# Mutating a minibinder against a cyanobacterial PAS domain S-box protein

The target is a PAS domain S-box protein from Cyanophyceae.

Target sequence: MVQIKNAVKDLAEIERIFFARSRELILEQQKAFVWFQRQTQELEACLDAATEAIARFDADLRYLYVNPIAERVLGKTRADLLGKTVTETSSGSIGLSWEKYLRLTFATAQEQEIEFEFETQFGVRFYQAWLVPELVTNNKPMSVIVISRDLTGTKQLKRQHTQLLASQETYSSRS

Starting binder: DDDDDDDDDEAIEALQEMIRFLTEELKEVKKEIKEAAKSGDIRAIIALIKVYLIIKELLKILGKMLAELKSR

A model of the two together, with the target as the first chain:
Amino acid sequence: MVQIKNAVKDLAEIERIFFARSRELILEQQKAFVWFQRQTQELEACLDAATEAIARFDADLRYLYVNPIAERVLGKTRADLLGKTVTETSSGSIGLSWEKYLRLTFATAQEQEIEFEFETQFGVRFYQAWLVPELVTNNKPMSVIVISRDLTGTKQLKRQHTQLLASQETYSSRS
Amino acid sequence: DDDDDDDDDEAIEALQEMIRFLTEELKEVKKEIKEAAKSGDIRAIIALIKVYLIIKELLKILGKMLAELKSR
Repeated sequence: MVQIKNAVKDLAEIERIFFARSRELILEQQKAFVWFQRQTQELEACLDAATEAIARFDADLRYLYVNPIAERVLGKTRADLLGKTVTETSSGSIGLSWEKYLRLTFATAQEQEIEFEFETQFGVRFYQAWLVPELVTNNKPMSVIVISRDLTGTKQLKRQHTQLLASQETYSSRS
Repeated sequence: DDDDDDDDDEAIEALQEMIRFLTEELKEVKKEIKEAAKSGDIRAIIALIKVYLIIKELLKILGKMLAELKSR
């Protein structure tokens, strides 16, 4: 009886210590995230002036920020996007592709550079995007910033140039 | 005892000067981010955001050190 009461008391003390440490860790993580959010919010006015589409995501792949260009490209307002995931806001394979690249960037803490097509209110457009991890601690980013540049005009000029070269080769072979 | 107070005062003044310097650098970096954003210089935007956040973290650390020295 005494040995059982002592063992139960020891287990209760171990549980109390574990909960106290777990709570401290959670509070420290919450404080770090709140501080980080505050610092990055100071930059949003600067990013709103950008000529490229910019978005920022947390580790749960929820929108933390979108600039006006990104709103126009996505056809959705900042209010519609903030706090929602890429799969909640984008349907089908497009959302799954973005989830894949964002998860890769968070998992590796390494920049990713990709090209993609996207159906916009202006038709199909071609983009180059940079996925950049922000404020990496213990190889774990606090967020990922995505900057997307429209390449549609450039790709159309490249196709026209290739067609011109092919016409020149046909002309040269006649000679 | 007085020697300890003089050493703390010198450390406090050094920290305050570093905080002032980094605060002014932060304002300049922010202006550079805005210019890079307007010009579409993506590499500059990425690099300058990293610098901005590093300076912010340094200011947080220096602020803690200053508070600790003043509490002695």

All structures here come from modelling, and every effect on binding is predicted from those models rather than measured.

## Methionine in place of Ile42

The binder's Ile42 nestles against the target's Glu52, Trp130, Ile147 and Arg149. Can a longer, unbranched side chain do the same job?

Predicted affinity is lower, so the starting design remains the reference, the best so far. Methionine keeps the same partners, but the binder's Arg43 loses its salt bridge to target Glu111. The site may prefer isoleucine's more rigid shape.

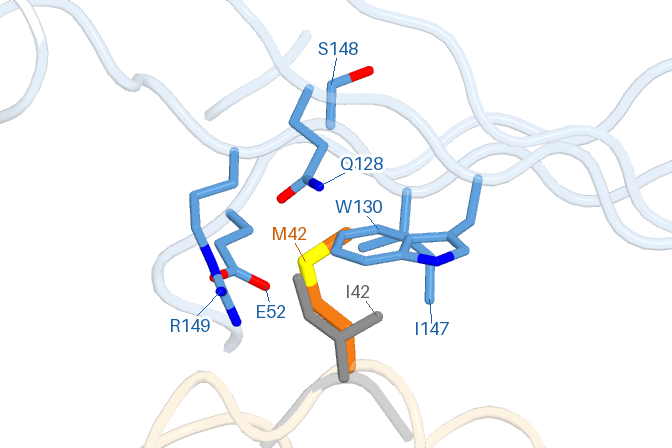
Methionine in place of Ile42 near target Glu52, Trp130, Ile147 and Arg149, with the old side chain gray, the new one orange and the target blue. These views use one predicted model apiece and draw its polar contacts as dashes; a bond that most other predictions lack is treated as absent in the text.

## Valine in place of Ile33, tyrosine of Lys38, lysine of Ile42, glutamine of Lys56

Besides Ile42, this step alters Ile33, which rests on target Leu43; Lys38, which grazes Ala49 and Thr51; and Lys56, which meets Trp35, Gln39 and Glu42. What happens when they all change?

Predicted affinity is far lower, and no reliable pose emerges. A charge beside target Trp130 and Ile147 could be costly, though no mutation can be singled out.

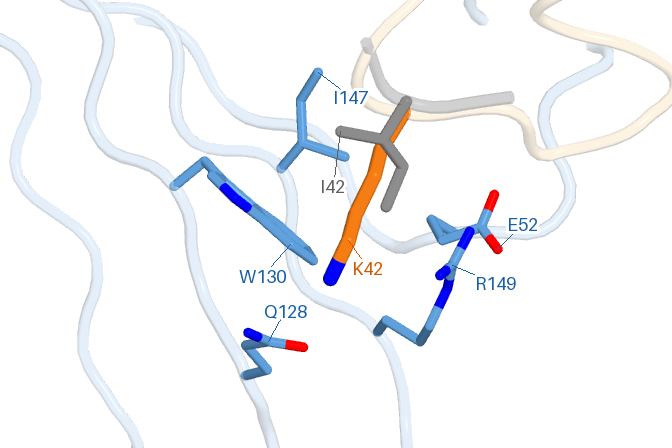
Lysine in place of Ile42, overlaid near target Glu52, Trp130, Ile147 and Arg149.

## Threonine in place of Lys30, valine of Ile33, lysine of Arg43, aspartate of Ile45

In the binder, Lys30 touches target Glu42 and Cys46, Ile33 meets Leu43, Arg43 pairs with Glu111, and Ile45 lies on Ile147. How does this set fare?

The model cannot place the binder with confidence, and predicted affinity is much lower. Aspartate facing a hydrophobic residue is one suspect, since burying a charge strips away its water.

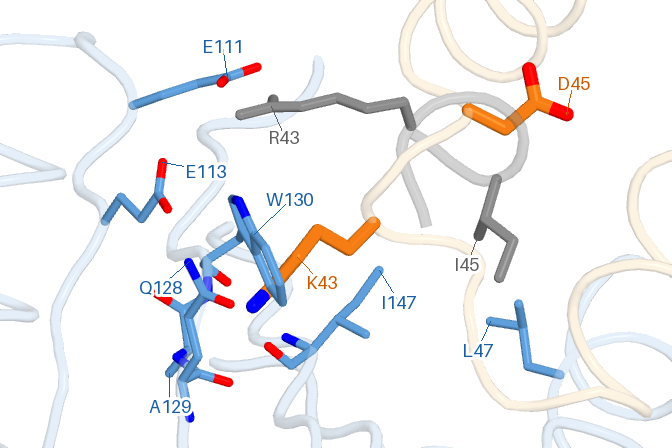
Lysine in place of Arg43 and aspartate of Ile45, overlaid near target Leu47, Glu111, Trp130 and Ile147.

## Aspartate in place of Lys38, leucine of Arg43, tyrosine of Leu53, threonine of Glu57

The binder's Lys38 and Glu57 only brush the target, Arg43 pairs with its Glu111, and Leu53 covers its Phe36 and Thr40. Is this a useful trade?

It leaves predicted affinity far lower. The new Tyr53 adds a hydrogen bond to target Glu134, but position 43 loses its salt bridge and binder Ile46 leaves target Ile147. Those losses may outweigh the gain.

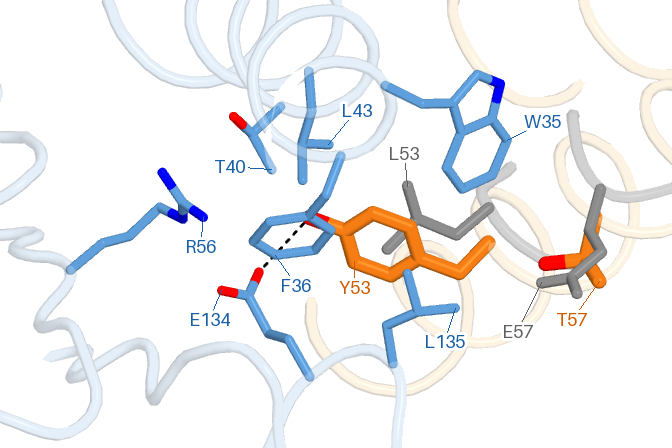
Tyrosine in place of Leu53 and threonine of Glu57 near target Trp35, Phe36, Thr40 and Glu134.

## Threonine in place of Arg43, proline of Lys50, serine of Lys56, aspartate of Glu57

The binder's Arg43 and Lys50 pair with target Glu111, its Lys56 pairs with Glu42, and its Glu57 skims Trp35 and Leu135. Are these side chains dispensable?

Predicted affinity is sharply lower. The replacements make faint contact at most, and their predecessors' salt bridges vanish. Proline, lacking a backbone amide hydrogen, may also disrupt the second helix.

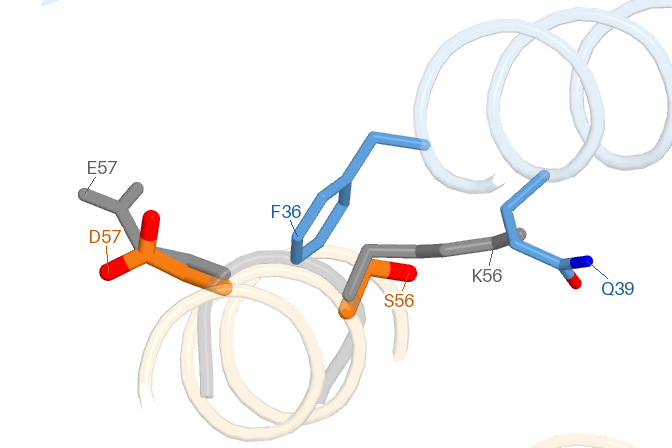
Serine in place of Lys56 and aspartate of Glu57, superimposed near target Phe36 and Gln39.

## Glutamate in place of Lys30, lysine of Ile33, valine of Ile42, glutamate of Ile46

Binder residues 30 and 33 lie along the target's helix at Glu42, Leu43 and Cys46, while 42 and 46 share its strand residue Ile147. What do new charges do here?

No dependable pose forms, and predicted affinity is much lower. Charging hydrophobic contacts is a plausible cause, but the mutations cannot be separated.

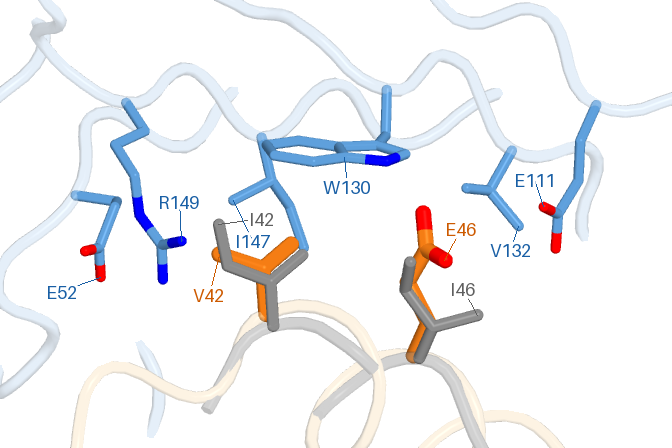
Glutamate in place of Ile46 and valine of Ile42, overlaid near target Glu111, Trp130, Val132 and Ile147.

## Proline in place of Ile33, leucine of Gly40, tyrosine of Arg43, leucine of Ile45

The binder's loop residue Gly40 hydrogen-bonds through its backbone to target Arg149, while Ile33, Arg43 and Ile45 meet Leu43, Glu111 and Ile147, respectively. Do uncharged replacements suit these sites?

The binder adopts a different pose, with lower predicted affinity. Its Leu40 keeps the backbone bond and Leu45 reaches target Glu52 too, but Pro33 merely grazes Cys46 and Tyr43 finds no lasting partner. Those weakened contacts may explain the decline.

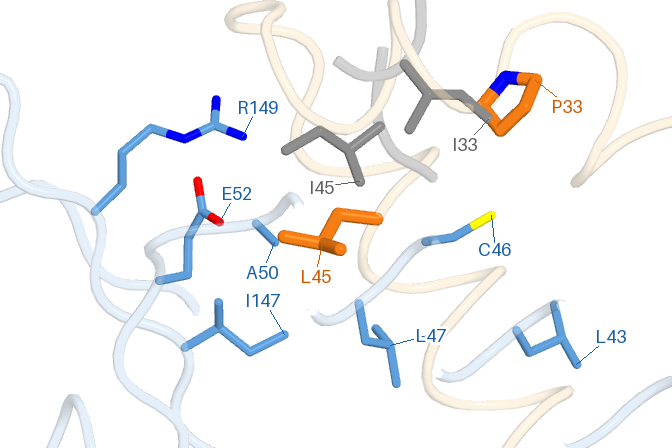
Leucine in place of Ile45 and proline of Ile33 near target Leu43, Cys46, Glu52 and Ile147.

## Isoleucine in place of Ala37

The binder's Ala37 sits against target Ala50 and shares a backbone hydrogen bond with Thr51. Would more bulk help?

Predicted affinity is far lower. Isoleucine reaches target Cys46 and Leu47, but the pose shifts, the backbone bond breaks, and binder Ile33 and Ile45 lose their partners. This spot apparently has room only for something small.

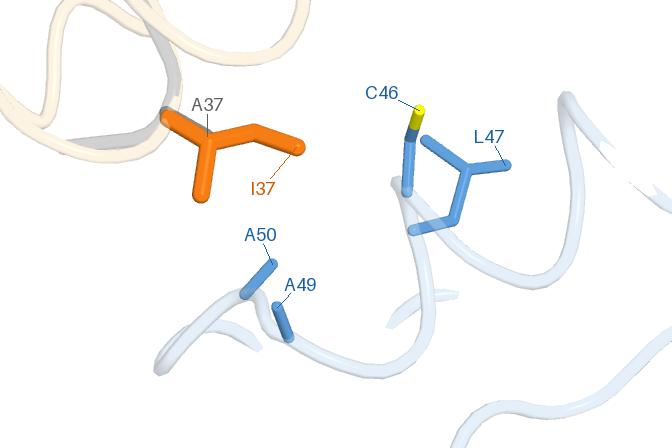
Isoleucine in place of Ala37, superimposed near target Cys46, Leu47, Ala49 and Ala50.

## Leucine in place of Lys30

The binder's Lys30 leans on target Cys46 and hydrogen-bonds to the backbone of Glu42. Is that bond worth exchanging for a nonpolar side chain?

Here predicted affinity is higher, and this design becomes the reference. Leucine fits against target Glu42, Leu43 and Cys46, while binder Leu26 gains Trp35 and Gln39. Covering this largely hydrophobic patch probably repays the lost bond.

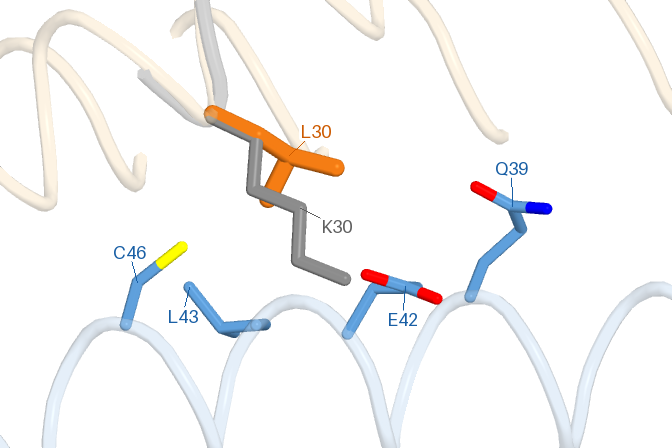
Leucine in place of Lys30, superimposed near target Gln39, Glu42, Leu43 and Cys46.

## Valine in place of Ile46, isoleucine of Leu53

In the reference, binder Ile46 spans target Trp130, Val132 and Ile147, and Leu53 meets Glu134. Do such conservative mutations matter?

They give lower predicted affinity. Position 53 keeps its partner, but the shorter valine misses target Ile147, and binder Ala37 loses its backbone bond. Reach may count at position 46.

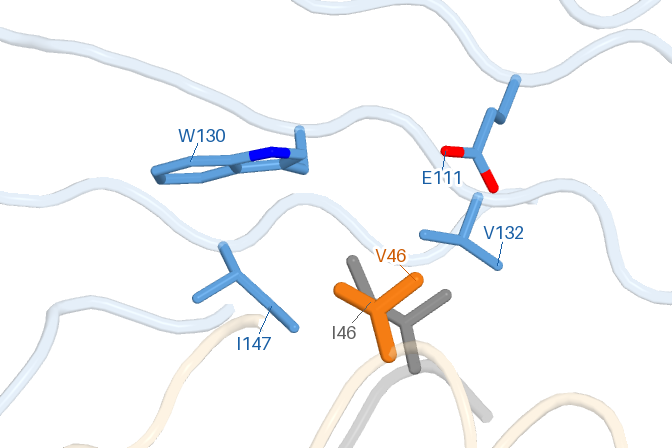
Valine in place of Ile46 near target Trp130, Val132 and Ile147.

## Valine in place of Leu59, glutamine of Lys60, phenylalanine of Ala67, alanine of Ser71

The binder's Leu59 and Lys60 touch target Trp35 and Phe36, respectively. Its Ala67 scarcely reaches Glu28, and Ser71 has no stable partner. What comes of reworking this stretch?

Predicted affinity is higher, and all four mutations carry forward. The new Phe67 lies across target Glu24, Leu25 and Glu28, and Gln60 adds Trp35. The ring plausibly extends the interface, though this step does not isolate it.

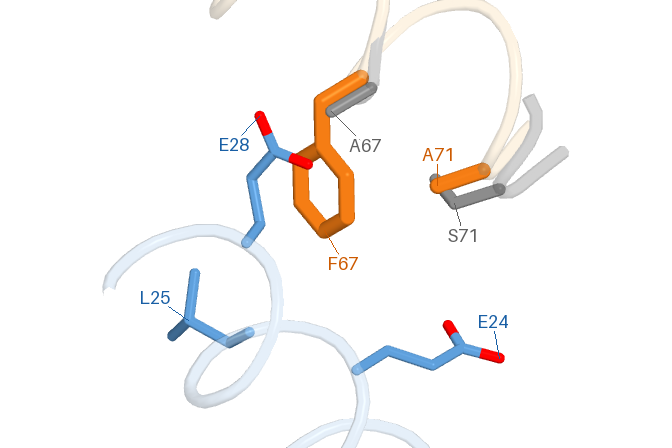
Phenylalanine in place of Ala67 and alanine of Ser71 near target Glu24, Leu25 and Glu28.

## Isoleucine in place of Leu58, tyrosine of Gly63

The binder's Leu58 makes no lasting contact, and its Gly63 hardly reaches target Glu28. Is there room for a ring?

With higher predicted affinity, this pair joins the reference. The new Tyr63 settles against target Lys31, Ala32, Trp35 and Phe36, while Ile58 stays uninvolved. Tyrosine likely fills space that glycine leaves open beside the aromatic residues.

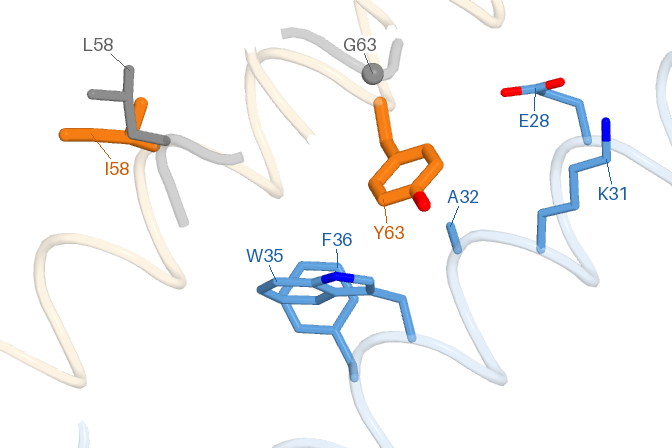
Tyrosine in place of Gly63 and isoleucine of Leu58 near target Lys31, Ala32, Trp35 and Phe36.

## Lysine in place of Arg43, isoleucine of Tyr63

The binder's Arg43 now pairs with target Glu113 and leans on Trp130, while Tyr63 covers the patch around Trp35. Is preserving charge and hydrophobic character enough?

Predicted affinity is lower. Lysine keeps the salt bridge but leaves target Trp130, and isoleucine retains only Trp35. Either loss of packing could be responsible.

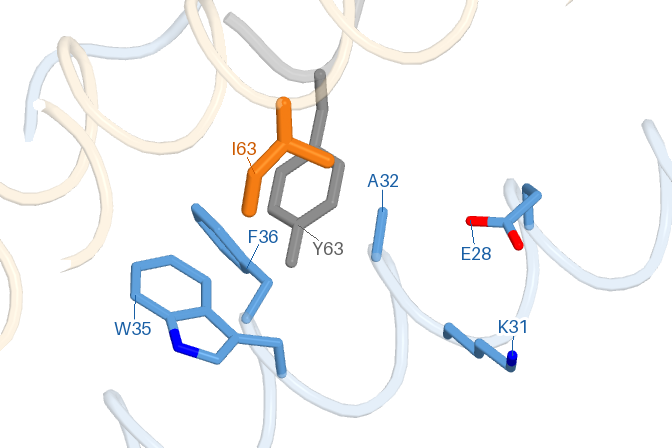
Isoleucine in place of Tyr63 near target Lys31, Ala32, Trp35 and Phe36.

## Asparagine in place of Tyr63

This time the binder's Tyr63 changes alone. Can a small polar residue serve against target Lys31, Ala32, Trp35 and Phe36?

The result is lower predicted affinity, with asparagine touching only target Ala32. Together with the glycine and isoleucine variants, this suggests that the patch rewards a broad ring.

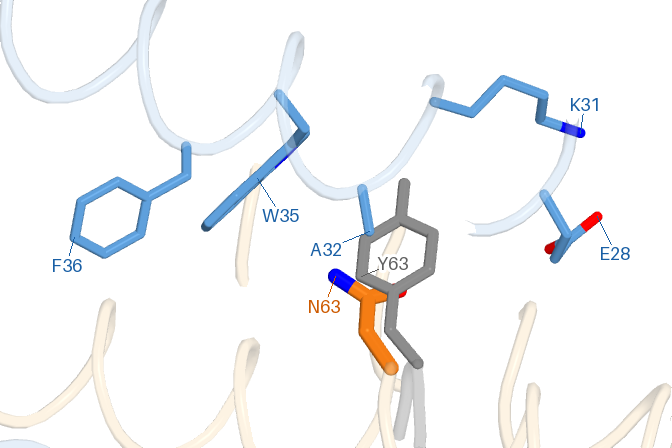
Asparagine in place of Tyr63 near target Lys31, Ala32, Trp35 and Phe36.

## Threonine in place of Ile19, glutamate of Ile46, alanine of Leu53, arginine of Gln60

The binder's Ile19 brushes target Trp35, Ile46 spans Trp130, Val132 and Ile147, Leu53 meets Glu134, and Gln60 touches Phe36. How does a more polar face perform?

Predicted affinity comes out lower. The new Glu46 keeps only target Val132 and sits near the like charge of Glu111, while Ala53 loses Glu134. Repulsion and thinner packing probably both contribute.

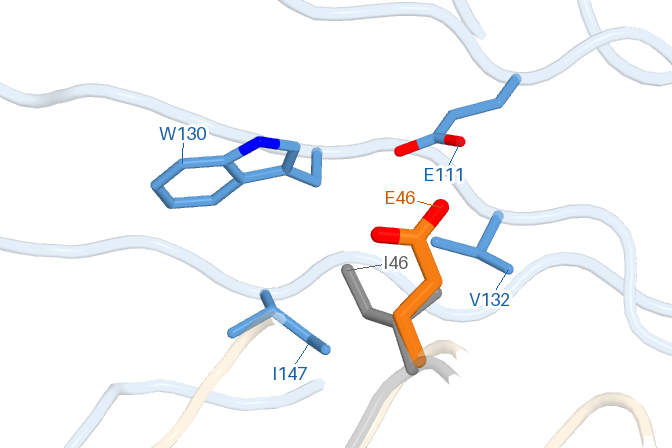
Glutamate in place of Ile46 near target Glu111, Trp130, Val132 and Ile147.

## Alanine in place of Arg72

The binder's terminal Arg72 just grazes target Arg21. Does removing its charge make a difference?

Predicted affinity is essentially unchanged, and the reference stands. Alanine's backbone hydrogen-bonds to target Arg21, but a bond at a probably mobile chain end may be worth little.

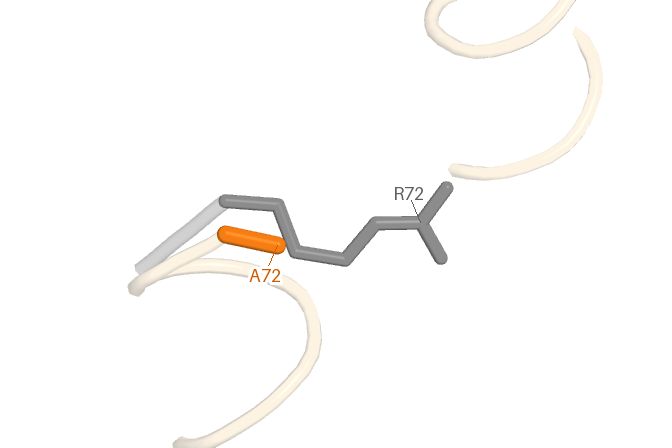
Alanine in place of Arg72, with no target residue near enough to show.

## What this target asks of a binder

The best design carries Leu30, Ile58, Val59, Gln60, Tyr63, Phe67 and Ala71. Its modelled interface is confident, and its predicted affinity is far higher than the starting design's.

Final binder: DDDDDDDDDEAIEALQEMIRFLTEELKEVLKEIKEAAKSGDIRAIIALIKVYLIIKEIVQILYKMLFELKAR

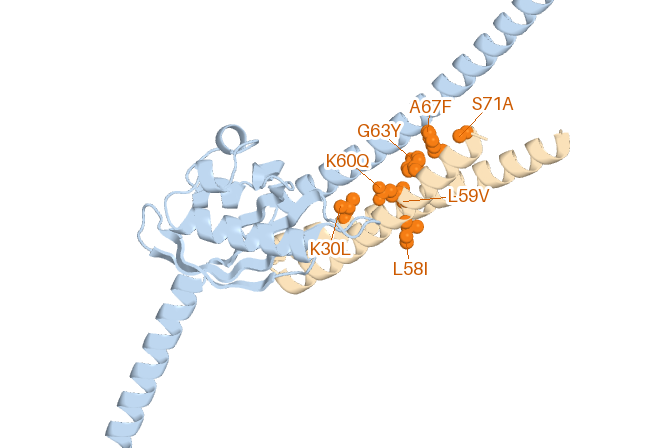
The final complex, with the target pale blue, the binder pale orange and mutated side chains as orange spheres.

Along the target's helix, the predictions favor leucine at binder position 30 against Leu43 and Cys46, and an aromatic ring at 63 against Trp35 and Phe36. Phenylalanine at 67 near target Leu25 looks useful, though it is tested only alongside other mutations. Binder position 37 does best staying small, preserving its backbone bond to target Thr51.

On the target's strands, the predictions favor isoleucine at binder positions 42 and 46 over Trp130, Val132 and Ile147, flanked by positive residues at 43 and 50 for target Glu113 and Glu111. They disfavor bulk at 37 and a small polar residue at 63. On the less certain evidence of combined mutations, they also argue against charges on hydrophobic contacts, prolines within the helices and the loss of those salt bridges.